The starting design is a 93-residue minibinder that lies against a histidine kinase from Actinomycetes, or possibly one domain of it, using a strand and a helix.

Target: MLEARAAIRGLRPPVLDDLGLAGGLASLARSIPQIDLEVELDDTRLPEHIELALYRIAQECLQNVVKHANAKTARLCFSVDGGTARLEIADDGIGFNTSEQPLGGDEMGGYGLLSMAERAELVGGQLHIRSRAGSGTTVTATIPLTTR

Starting binder: MSEEERKRIERKRLAREIRALQREIDRLERELGIPSRARIVPRHGGQPLPIYRGGGDHSETERVRRFQKLDPKLVDFAARLLRLFVREFRAAL

A model of the two together, with the target as the first chain:
Amino acid sequence: MLEARAAIRGLRPPVLDDLGLAGGLASLARSIPQIDLEVELDDTRLPEHIELALYRIAQECLQNVVKHANAKTARLCFSVDGGTARLEIADDGIGFNTSEQPLGGDEMGGYGLLSMAERAELVGGQLHIRSRAGSGTTVTATIPLTTR
Amino acid sequence: MSEEERKRIERKRLAREIRALQREIDRLERELGIPSRARIVPRHGGQPLPIYRGGGDHSETERVRRFQKLDPKLVDFAARLLRLFVREFRAAL
């Protein structure tokens, strides 16, 4: 629906127009002055809706690191291998016990796990979260690209 | 001129531009007082190219030589990221 896509273009960050997701992730990473953040970026362009979804997931993840993790270091990795786009954000913060807080609820308050999972699913992917109290949190989004 | 020689010339030009952009970023960060702690590593075909974050210690000749051994698409990607950073810093002024 071309008209629907045009209507939401005003919400798309302009940085995605030039370098796509890699540019957007680089900009997000540099906006966080307080954390030692290592960022690995693939130059692969993706369809617009997938780039936006991954950008918003990364934005939420980095906000969570700043607001909730009490982390000193974090990693952000964007890669495309074998027809799968993968976004991973990991921190060395306080973590939580995922076995006691399943994804179906928004147990972390403001952590936005359900919202991020829905974003991934809307573009044909999935979100995986690995966390353990005292050992940080890793969020991974994977989007298969081979059918499109 | 051969395609390989054209690519070599472009990589040399980009390596020098990258160095100039890194110096400009260092200057802008000091002027704005907003130093980034992010270490950004462009990758292409699995090959990484760490972008320096402030105070480069390598000579220009050594850096240019290292870049000649890299995939030209990786060098171009790194240069494009640094141009984006400069534009963002200048917009913040």
């Amino acid at each position: 629906m071309l008209e629907a896509r045009a209507a939401i273009r005003g919400l798309r960050p302009p940085v995605l127009d030039d370098l796509g997701l890699a540019g957007g992730l680089a900009s997000l990473a540099r906006s966080i002055p307080q954390i030692d953040l290592e960022v690995e970026l693939d130059d692969t362009r993706l369809p617009e809706h997938i780039e936006l979804a991954l950008y918003r997931i990364a934005q939420e993840c980095l906000q969570n690191v700043v607001k909730h993790a009490n982390a000193k270091t974090a990693r952000l990795c964007f890669s495309v291998d074998g027809g799968t786009a993968r976004l991973e954000i990991a921190d060395d913060g306080i973590g939580f016990n995922t076995s006691e807080q399943p994804l179906g609820g928004d147990e972390m308050g403001g952590y936005g796990l359900l919202s991020m999972a829905e974003r991934a699913e809307l573009v044909g992917g999935q979100l995986h979260i690995r966390s353990r109290a005292g050992s940080g949190t890793t969020v991974t989004a994977t989007i298969p690209l081979t059918t499109r | 001129m051969s395609e390989e020689e054209r690519k070599r010339i472009e990589r040399k030009r980009l390596a020098r531009e990258i160095r100039a952009l890194q110096r400009e970023i260092d200057r802008l960060e000091r002027e704005l007082g907003i130093p980034s702690r992010a270490r950004i590593v462009p990758r292409h075909g699995g090959q990484p190219l760490p972008i320096y974050r402030g105070g480069g210690d390598h000579s220009e000749t050594e850096r240019v030589r290292r870049f000649q051994k890299l995939d030209p698409k990786l060098v171009d990607f790194a240069a494009r990221l640094l141009r984006l950073f400069v534009r963002e810093f200048r917009a913040a002024l």

The structures and binding effects described here are all computed, and none has been measured.

The binder's first strand pairs with an exposed target strand, with binder Arg39, Val41 and Arg43 making backbone hydrogen bonds to target Leu37, Val39 and Leu41. Alongside, the binder's third helix lays Phe77, Leu81, Leu84 and Phe85 over a largely nonpolar helical surface that includes target Leu19, Ala22 and Ala26. Salt bridges line the edges. Each step mutates the binder, working from the best design so far, the incumbent.

When arginine 39 to tyrosine is introduced, predicted binding declines sharply. The arginine pairs its backbone with target Leu37 and Val39 and forms a salt bridge with target Glu38, whereas the variant cannot be placed reliably. Tyrosine offers the same backbone groups, so the likely trouble is the lost charge or the bulky ring.

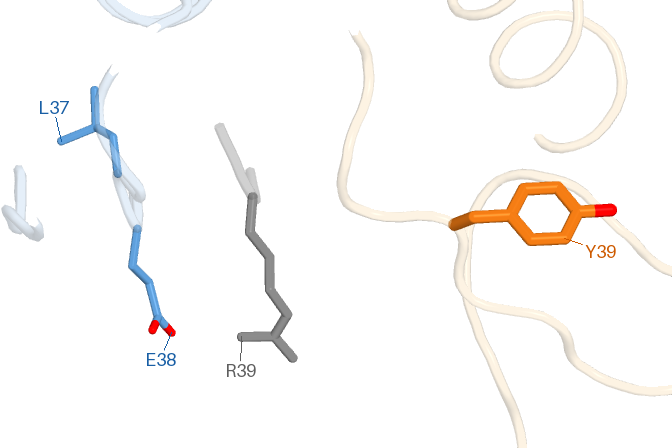
Arginine 39 to tyrosine, overlaid on the earlier pose near target Leu37 and Glu38, with the old side chain gray, the new one orange and target residues blue. Dashes in these pictures mark polar contacts in a single prediction; the discussion ignores those that don't recur across predictions.

The variant combining arginine 43 to lysine with phenylalanine 77 to histidine shows much poorer predicted binding. Arg43 rests against target Glu40 and bonds to the backbone of Leu41, while Phe77 covers target Ala22 and Leu41 through Asp43. No dependable arrangement emerges for the variant. Lysine keeps the charge and histidine makes a greasy ring polar, so I suspect the latter, but the two are not separated.

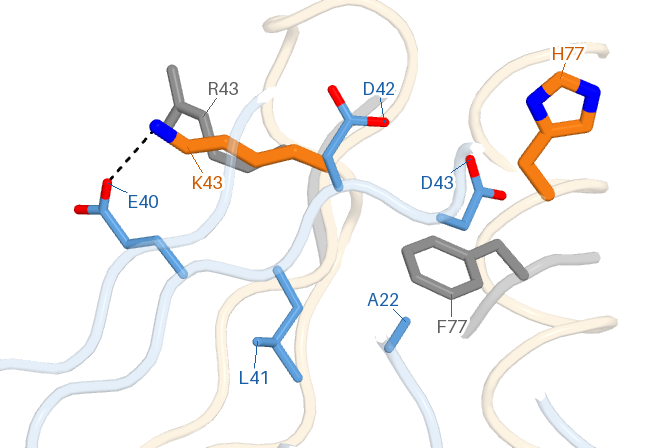
Arginine 43 to lysine and phenylalanine 77 to histidine, with target Ala22 and Glu40 through Asp43.

In simulations, the variant with valine 41 to phenylalanine and phenylalanine 85 to tyrosine is predicted to bind far less favorably than the incumbent. Val41 sits in the middle of the strand pairing, beside target Glu40, and Phe85 lies over target Ala26 and Arg30. Both mutations add bulk within the interface, and the variant's position is too uncertain to tell us which matters.

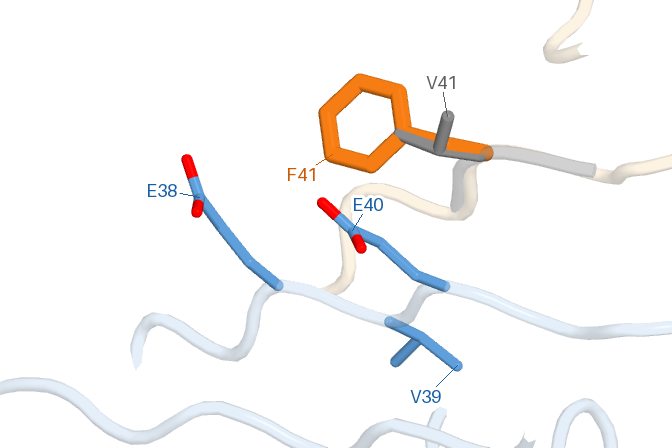
Valine 41 to phenylalanine, with target Glu38, Val39 and Glu40.

The binder bearing only phenylalanine 85 to tyrosine is predicted to stick far worse than the incumbent, again without a trustworthy placement. The ring over target Ala26 and Arg30 may have no room or bonding partner for a hydroxyl. This mutation could account for the previous result alone, which leaves the effect of Phe41 unknown.

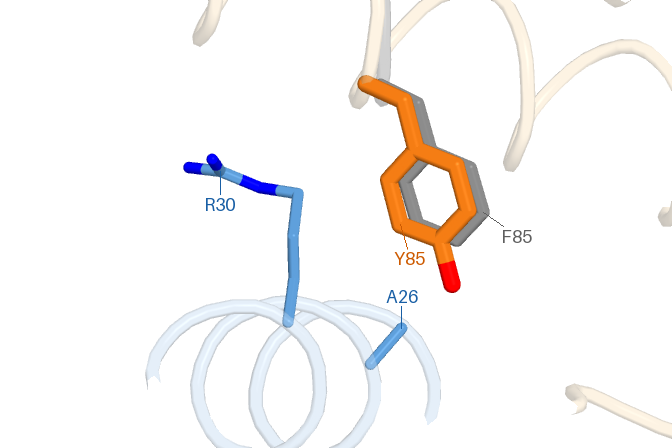
Phenylalanine 85 to tyrosine, with target Ala26 and Arg30.

With phenylalanine 85 to proline, computed binding falls steeply, and the docking is unresolved. Proline removes the ring that covers target Ala26 and Arg30, and it also tends to break helices. Taken with tyrosine, this suggests a site that needs a well-fitted nonpolar side chain on an intact helix.

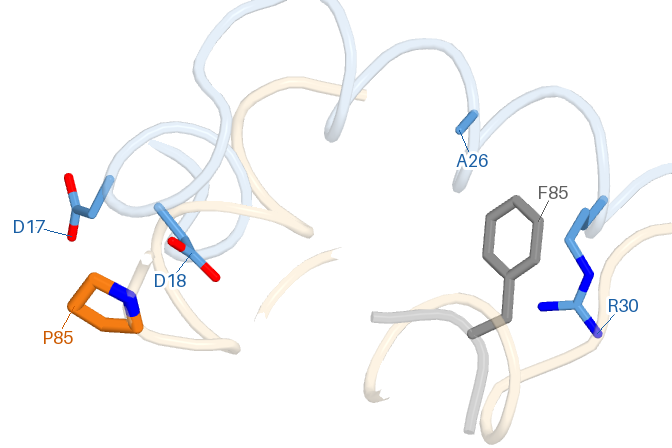
Phenylalanine 85 to proline, overlaid on the earlier pose, with target Asp17, Asp18, Ala26 and Arg30.

The phenylalanine 89 to leucine variant shows better predicted binding and becomes the incumbent. Phe89, one turn beyond Phe85, leans on target Arg30, which the leucine only grazes. Elsewhere, binder Ser36 gains contact with Arg30 and binder Arg37 hydrogen-bonds to the backbone of target Gln34, while binder Leu81 loses target Leu19. The smaller side chain perhaps lets the neighboring loop settle closer.

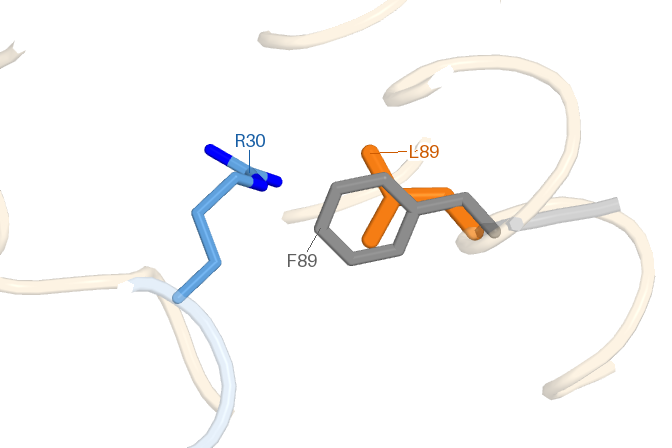
Phenylalanine 89 to leucine, with target Arg30.

The variant with isoleucine 34 to threonine and proline 42 to valine is predicted to bind more favorably than the incumbent, and both mutations are carried forward. In the loop, Ile34 just brushes target Pro33, and the threonine makes no lasting contact. In the strand, Pro42 hardly reaches target Leu41, whereas valine nestles against it. Valine suits a strand better than proline does, an attractive explanation, though neither mutation is tested alone.

The surroundings shift too. Binder Ser36 bonds to the backbone of target Arg30, and binder Tyr52 and Arg39 gain side-chain contact with Arg30 and Glu38, respectively. Binder Arg37 loses its bond to target Gln34, Ile40 loses Arg30, and Phe77 loses Leu41.

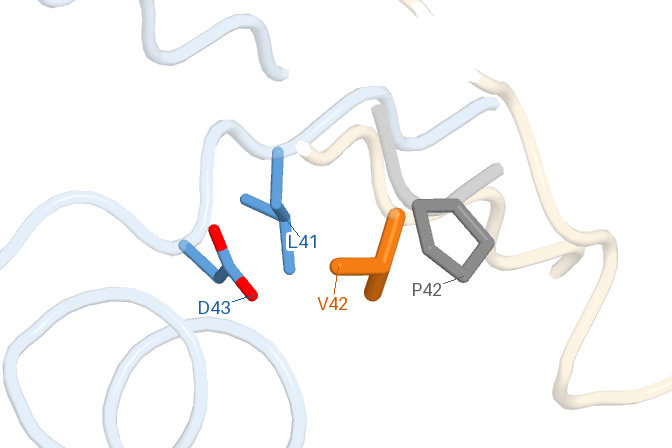
Proline 42 to valine, with target Leu41 and Asp43.

The binder bearing phenylalanine 67 to glutamate and leucine 81 to isoleucine is expected to stick about as well as the incumbent, which stays. Position 67, in the second helix, has no persistent target contact with either residue. Leu81 by now touches target Leu19 and Ala26, and isoleucine keeps only Ala26. Binder Val42 also loses target Leu41, so these nonpolar contacts seem to have some slack.

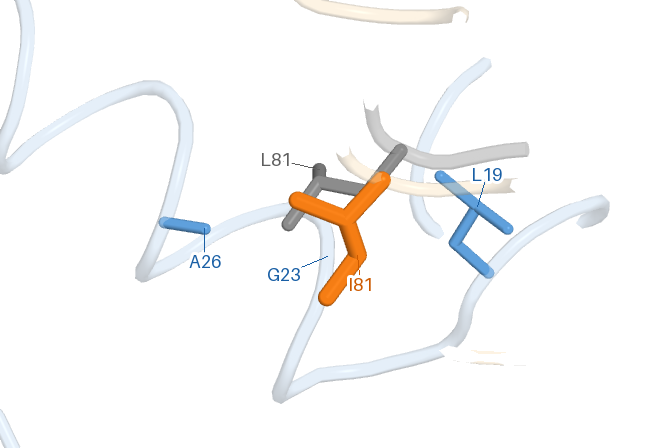
Leucine 81 to isoleucine, with target Leu19, Gly23 and Ala26.

When arginine 37 to tyrosine is introduced, predicted binding holds steady, and the arginine is retained. From the loop leading into the strand, Arg37 touches target Gln34 and forms a salt bridge with Asp36. Tyrosine keeps only the Gln34 contact, so this bridge appears dispensable, in contrast to the sensitivity two residues along at Arg39.

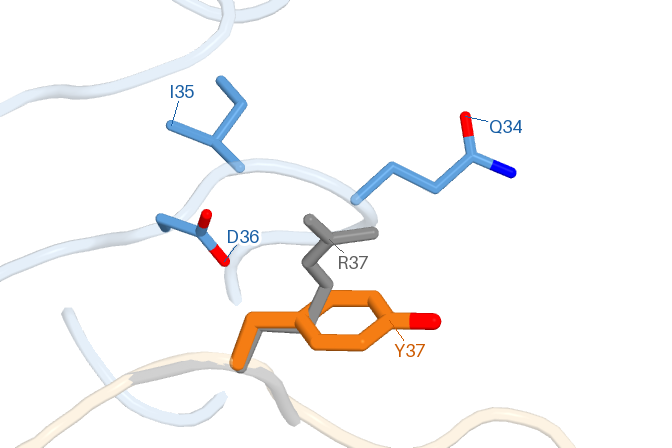
Arginine 37 to tyrosine, with target Gln34, Ile35 and Asp36.

The arginine 37 to methionine variant shows essentially unchanged computed binding and is not kept. Methionine gives up the salt bridge but lies along target Gln34, Ile35 and Asp36 and makes a backbone bond to Leu37, while binder Arg39 picks up the bridge to Asp36. Since tyrosine is tolerated without that compensation, position 37 probably has little need of a charge.

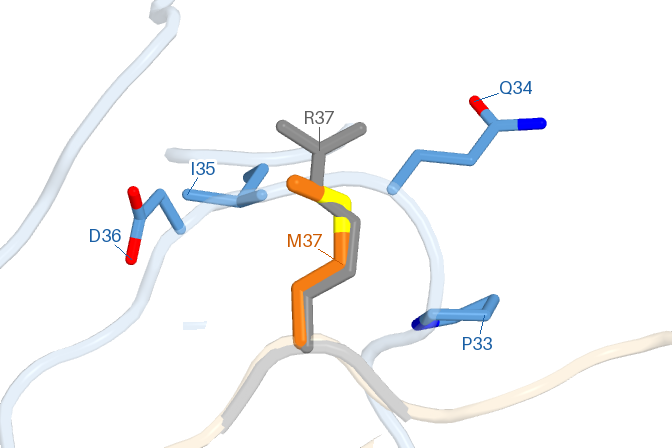
Arginine 37 to methionine, with target Pro33 through Asp36.

In simulations, the glutamine 68 to glutamate variant is predicted to bind about as favorably as the incumbent, which remains. Neither side chain engages the target from this loop, so the added negative charge presumably has little to act on.

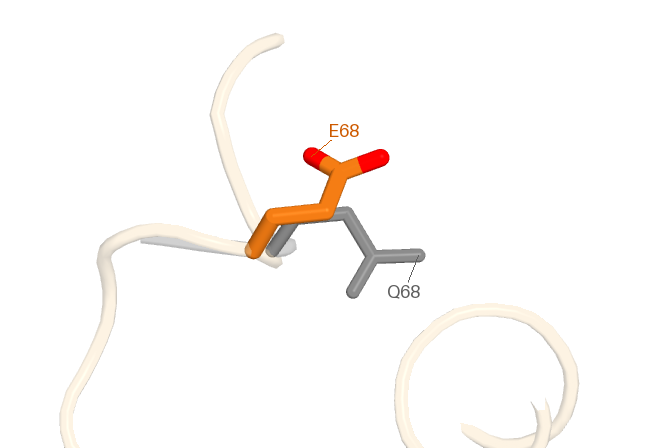
Glutamine 68 to glutamate, with no target residue close enough to draw.

The binder bearing arginine 65 to leucine is predicted to stick better and takes over as the incumbent. Neither residue makes a sustained target contact from the second helix, so the contacts do not explain the gain. An effect on the binder's own fold is possible, but that is conjecture.

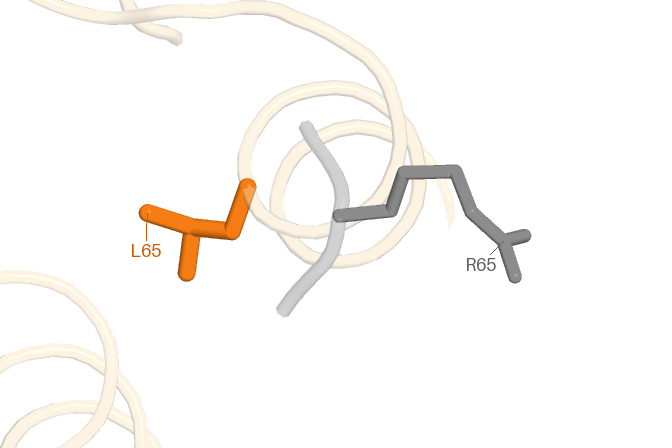
Arginine 65 to leucine, with the old binder overlaid on the new pose and no target residue close enough to draw.

With arginine 87 to lysine, modelled binding stays about level, and the incumbent stands. Arg87 forms a salt bridge with target Asp18 in the starting design but no longer holds a stable contact, and neither does lysine. Binder Phe77 loses target Asp43 at no evident cost.

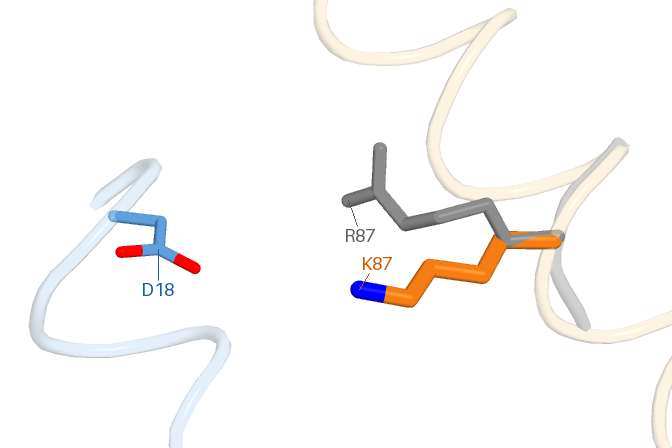
Arginine 87 to lysine, with target Asp18.

The glutamate 88 to alanine variant shows much the same predicted binding and is not adopted. Glu88 hydrogen-bonds to target Ser27 and forms a salt bridge with Arg30, while alanine only skims Arg30. Binder Phe77 trades target Asp43 for Gly23, and binder Leu84 loses Leu19. The glutamate's bonds look convincing, but polar pairs at an interface edge compete with water, which may be why they add so little.

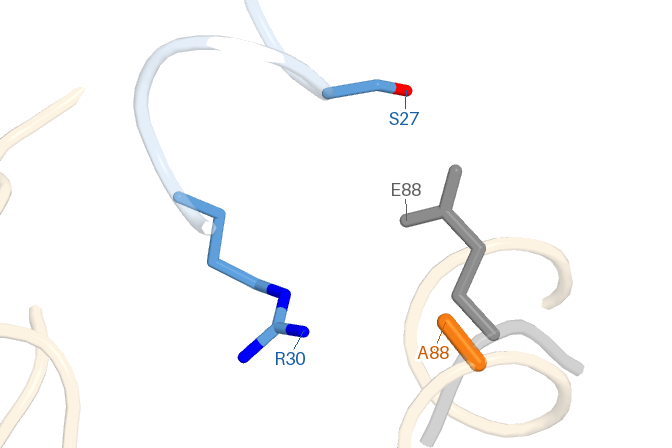
Glutamate 88 to alanine, with target Ser27 and Arg30.

The variant with isoleucine 40 to proline and leucine 84 to asparagine is expected to bind far less favorably, so the incumbent stays. Ile40 reaches from the strand to target Ala26 and Val39, whereas proline meets Ala29, Arg30 and Leu37. Binder Arg37 loses its Gln34 contact, its Asp36 salt bridge and its backbone bond to Leu37, which suggests a distorted entry to the strand. Asn84 still touches target Val15 and Leu19, as leucine does, but puts a polar amide against them. Either mutation could be responsible, or both.

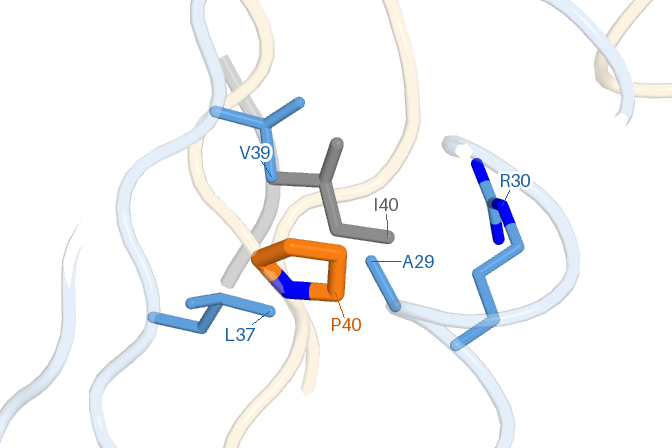
Isoleucine 40 to proline, with the old binder overlaid on the new pose and target Ala29, Arg30, Leu37 and Val39.

The binder bearing proline 72 to isoleucine and leucine 81 to isoleucine is predicted to stick about as well as the incumbent and does not replace it. Position 72, in the third helix, stays clear of the target either way. Ile81 again keeps target Ala26 and loses Leu19, and binder Arg39, Val42 and Leu84 lose side-chain contact with Glu38, Leu41 and Val15, respectively. In both pairings, isoleucine at 81 appears tolerated.

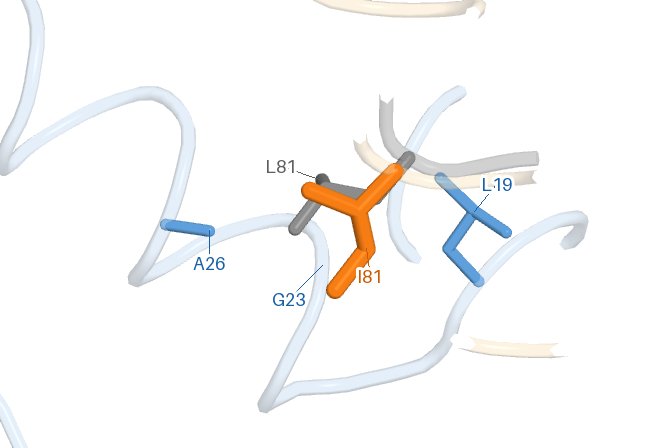
Leucine 81 to isoleucine, shown with target Leu19, Gly23 and Ala26.

The best design overall carries isoleucine 34 to threonine, proline 42 to valine, arginine 65 to leucine and phenylalanine 89 to leucine. It is predicted to bind far better than the start, with a confidently modelled interface.

Final binder: MSEEERKRIERKRLAREIRALQREIDRLERELGTPSRARIVVRHGGQPLPIYRGGGDHSETERVLRFQKLDPKLVDFAARLLRLFVRELRAAL

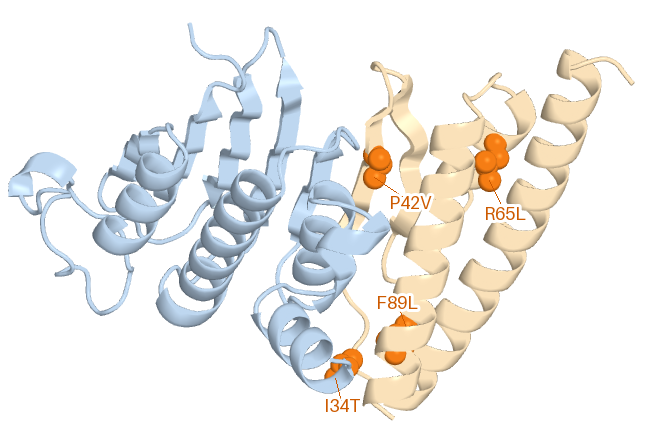
The final complex, with the target pale blue, the binder pale orange and the side chains that differ from the start as orange spheres.

For this target, the predictions favor a regular binder strand paired with target Leu37 through Asp43, with arginine at binder position 39 facing Glu38 and nonpolar, beta-branched residues at 40 to 42. Beside it, they favor a nonpolar helix face, with Phe77, leucine or isoleucine at 81, Leu84 and Phe85 covering the target helix from Val15 to Arg30. Near target Arg30, leucine at 89 does better than phenylalanine, and away from the interface leucine at 65 helps for reasons unknown. The side chains at 37, 87 and 88 are forgiving.

The clearest things to avoid are tyrosine at 39 and tyrosine or proline at 85. Proline within the pairing strand and polar residues at 77 or 84 also look unfavorable, though that evidence comes only from paired mutations.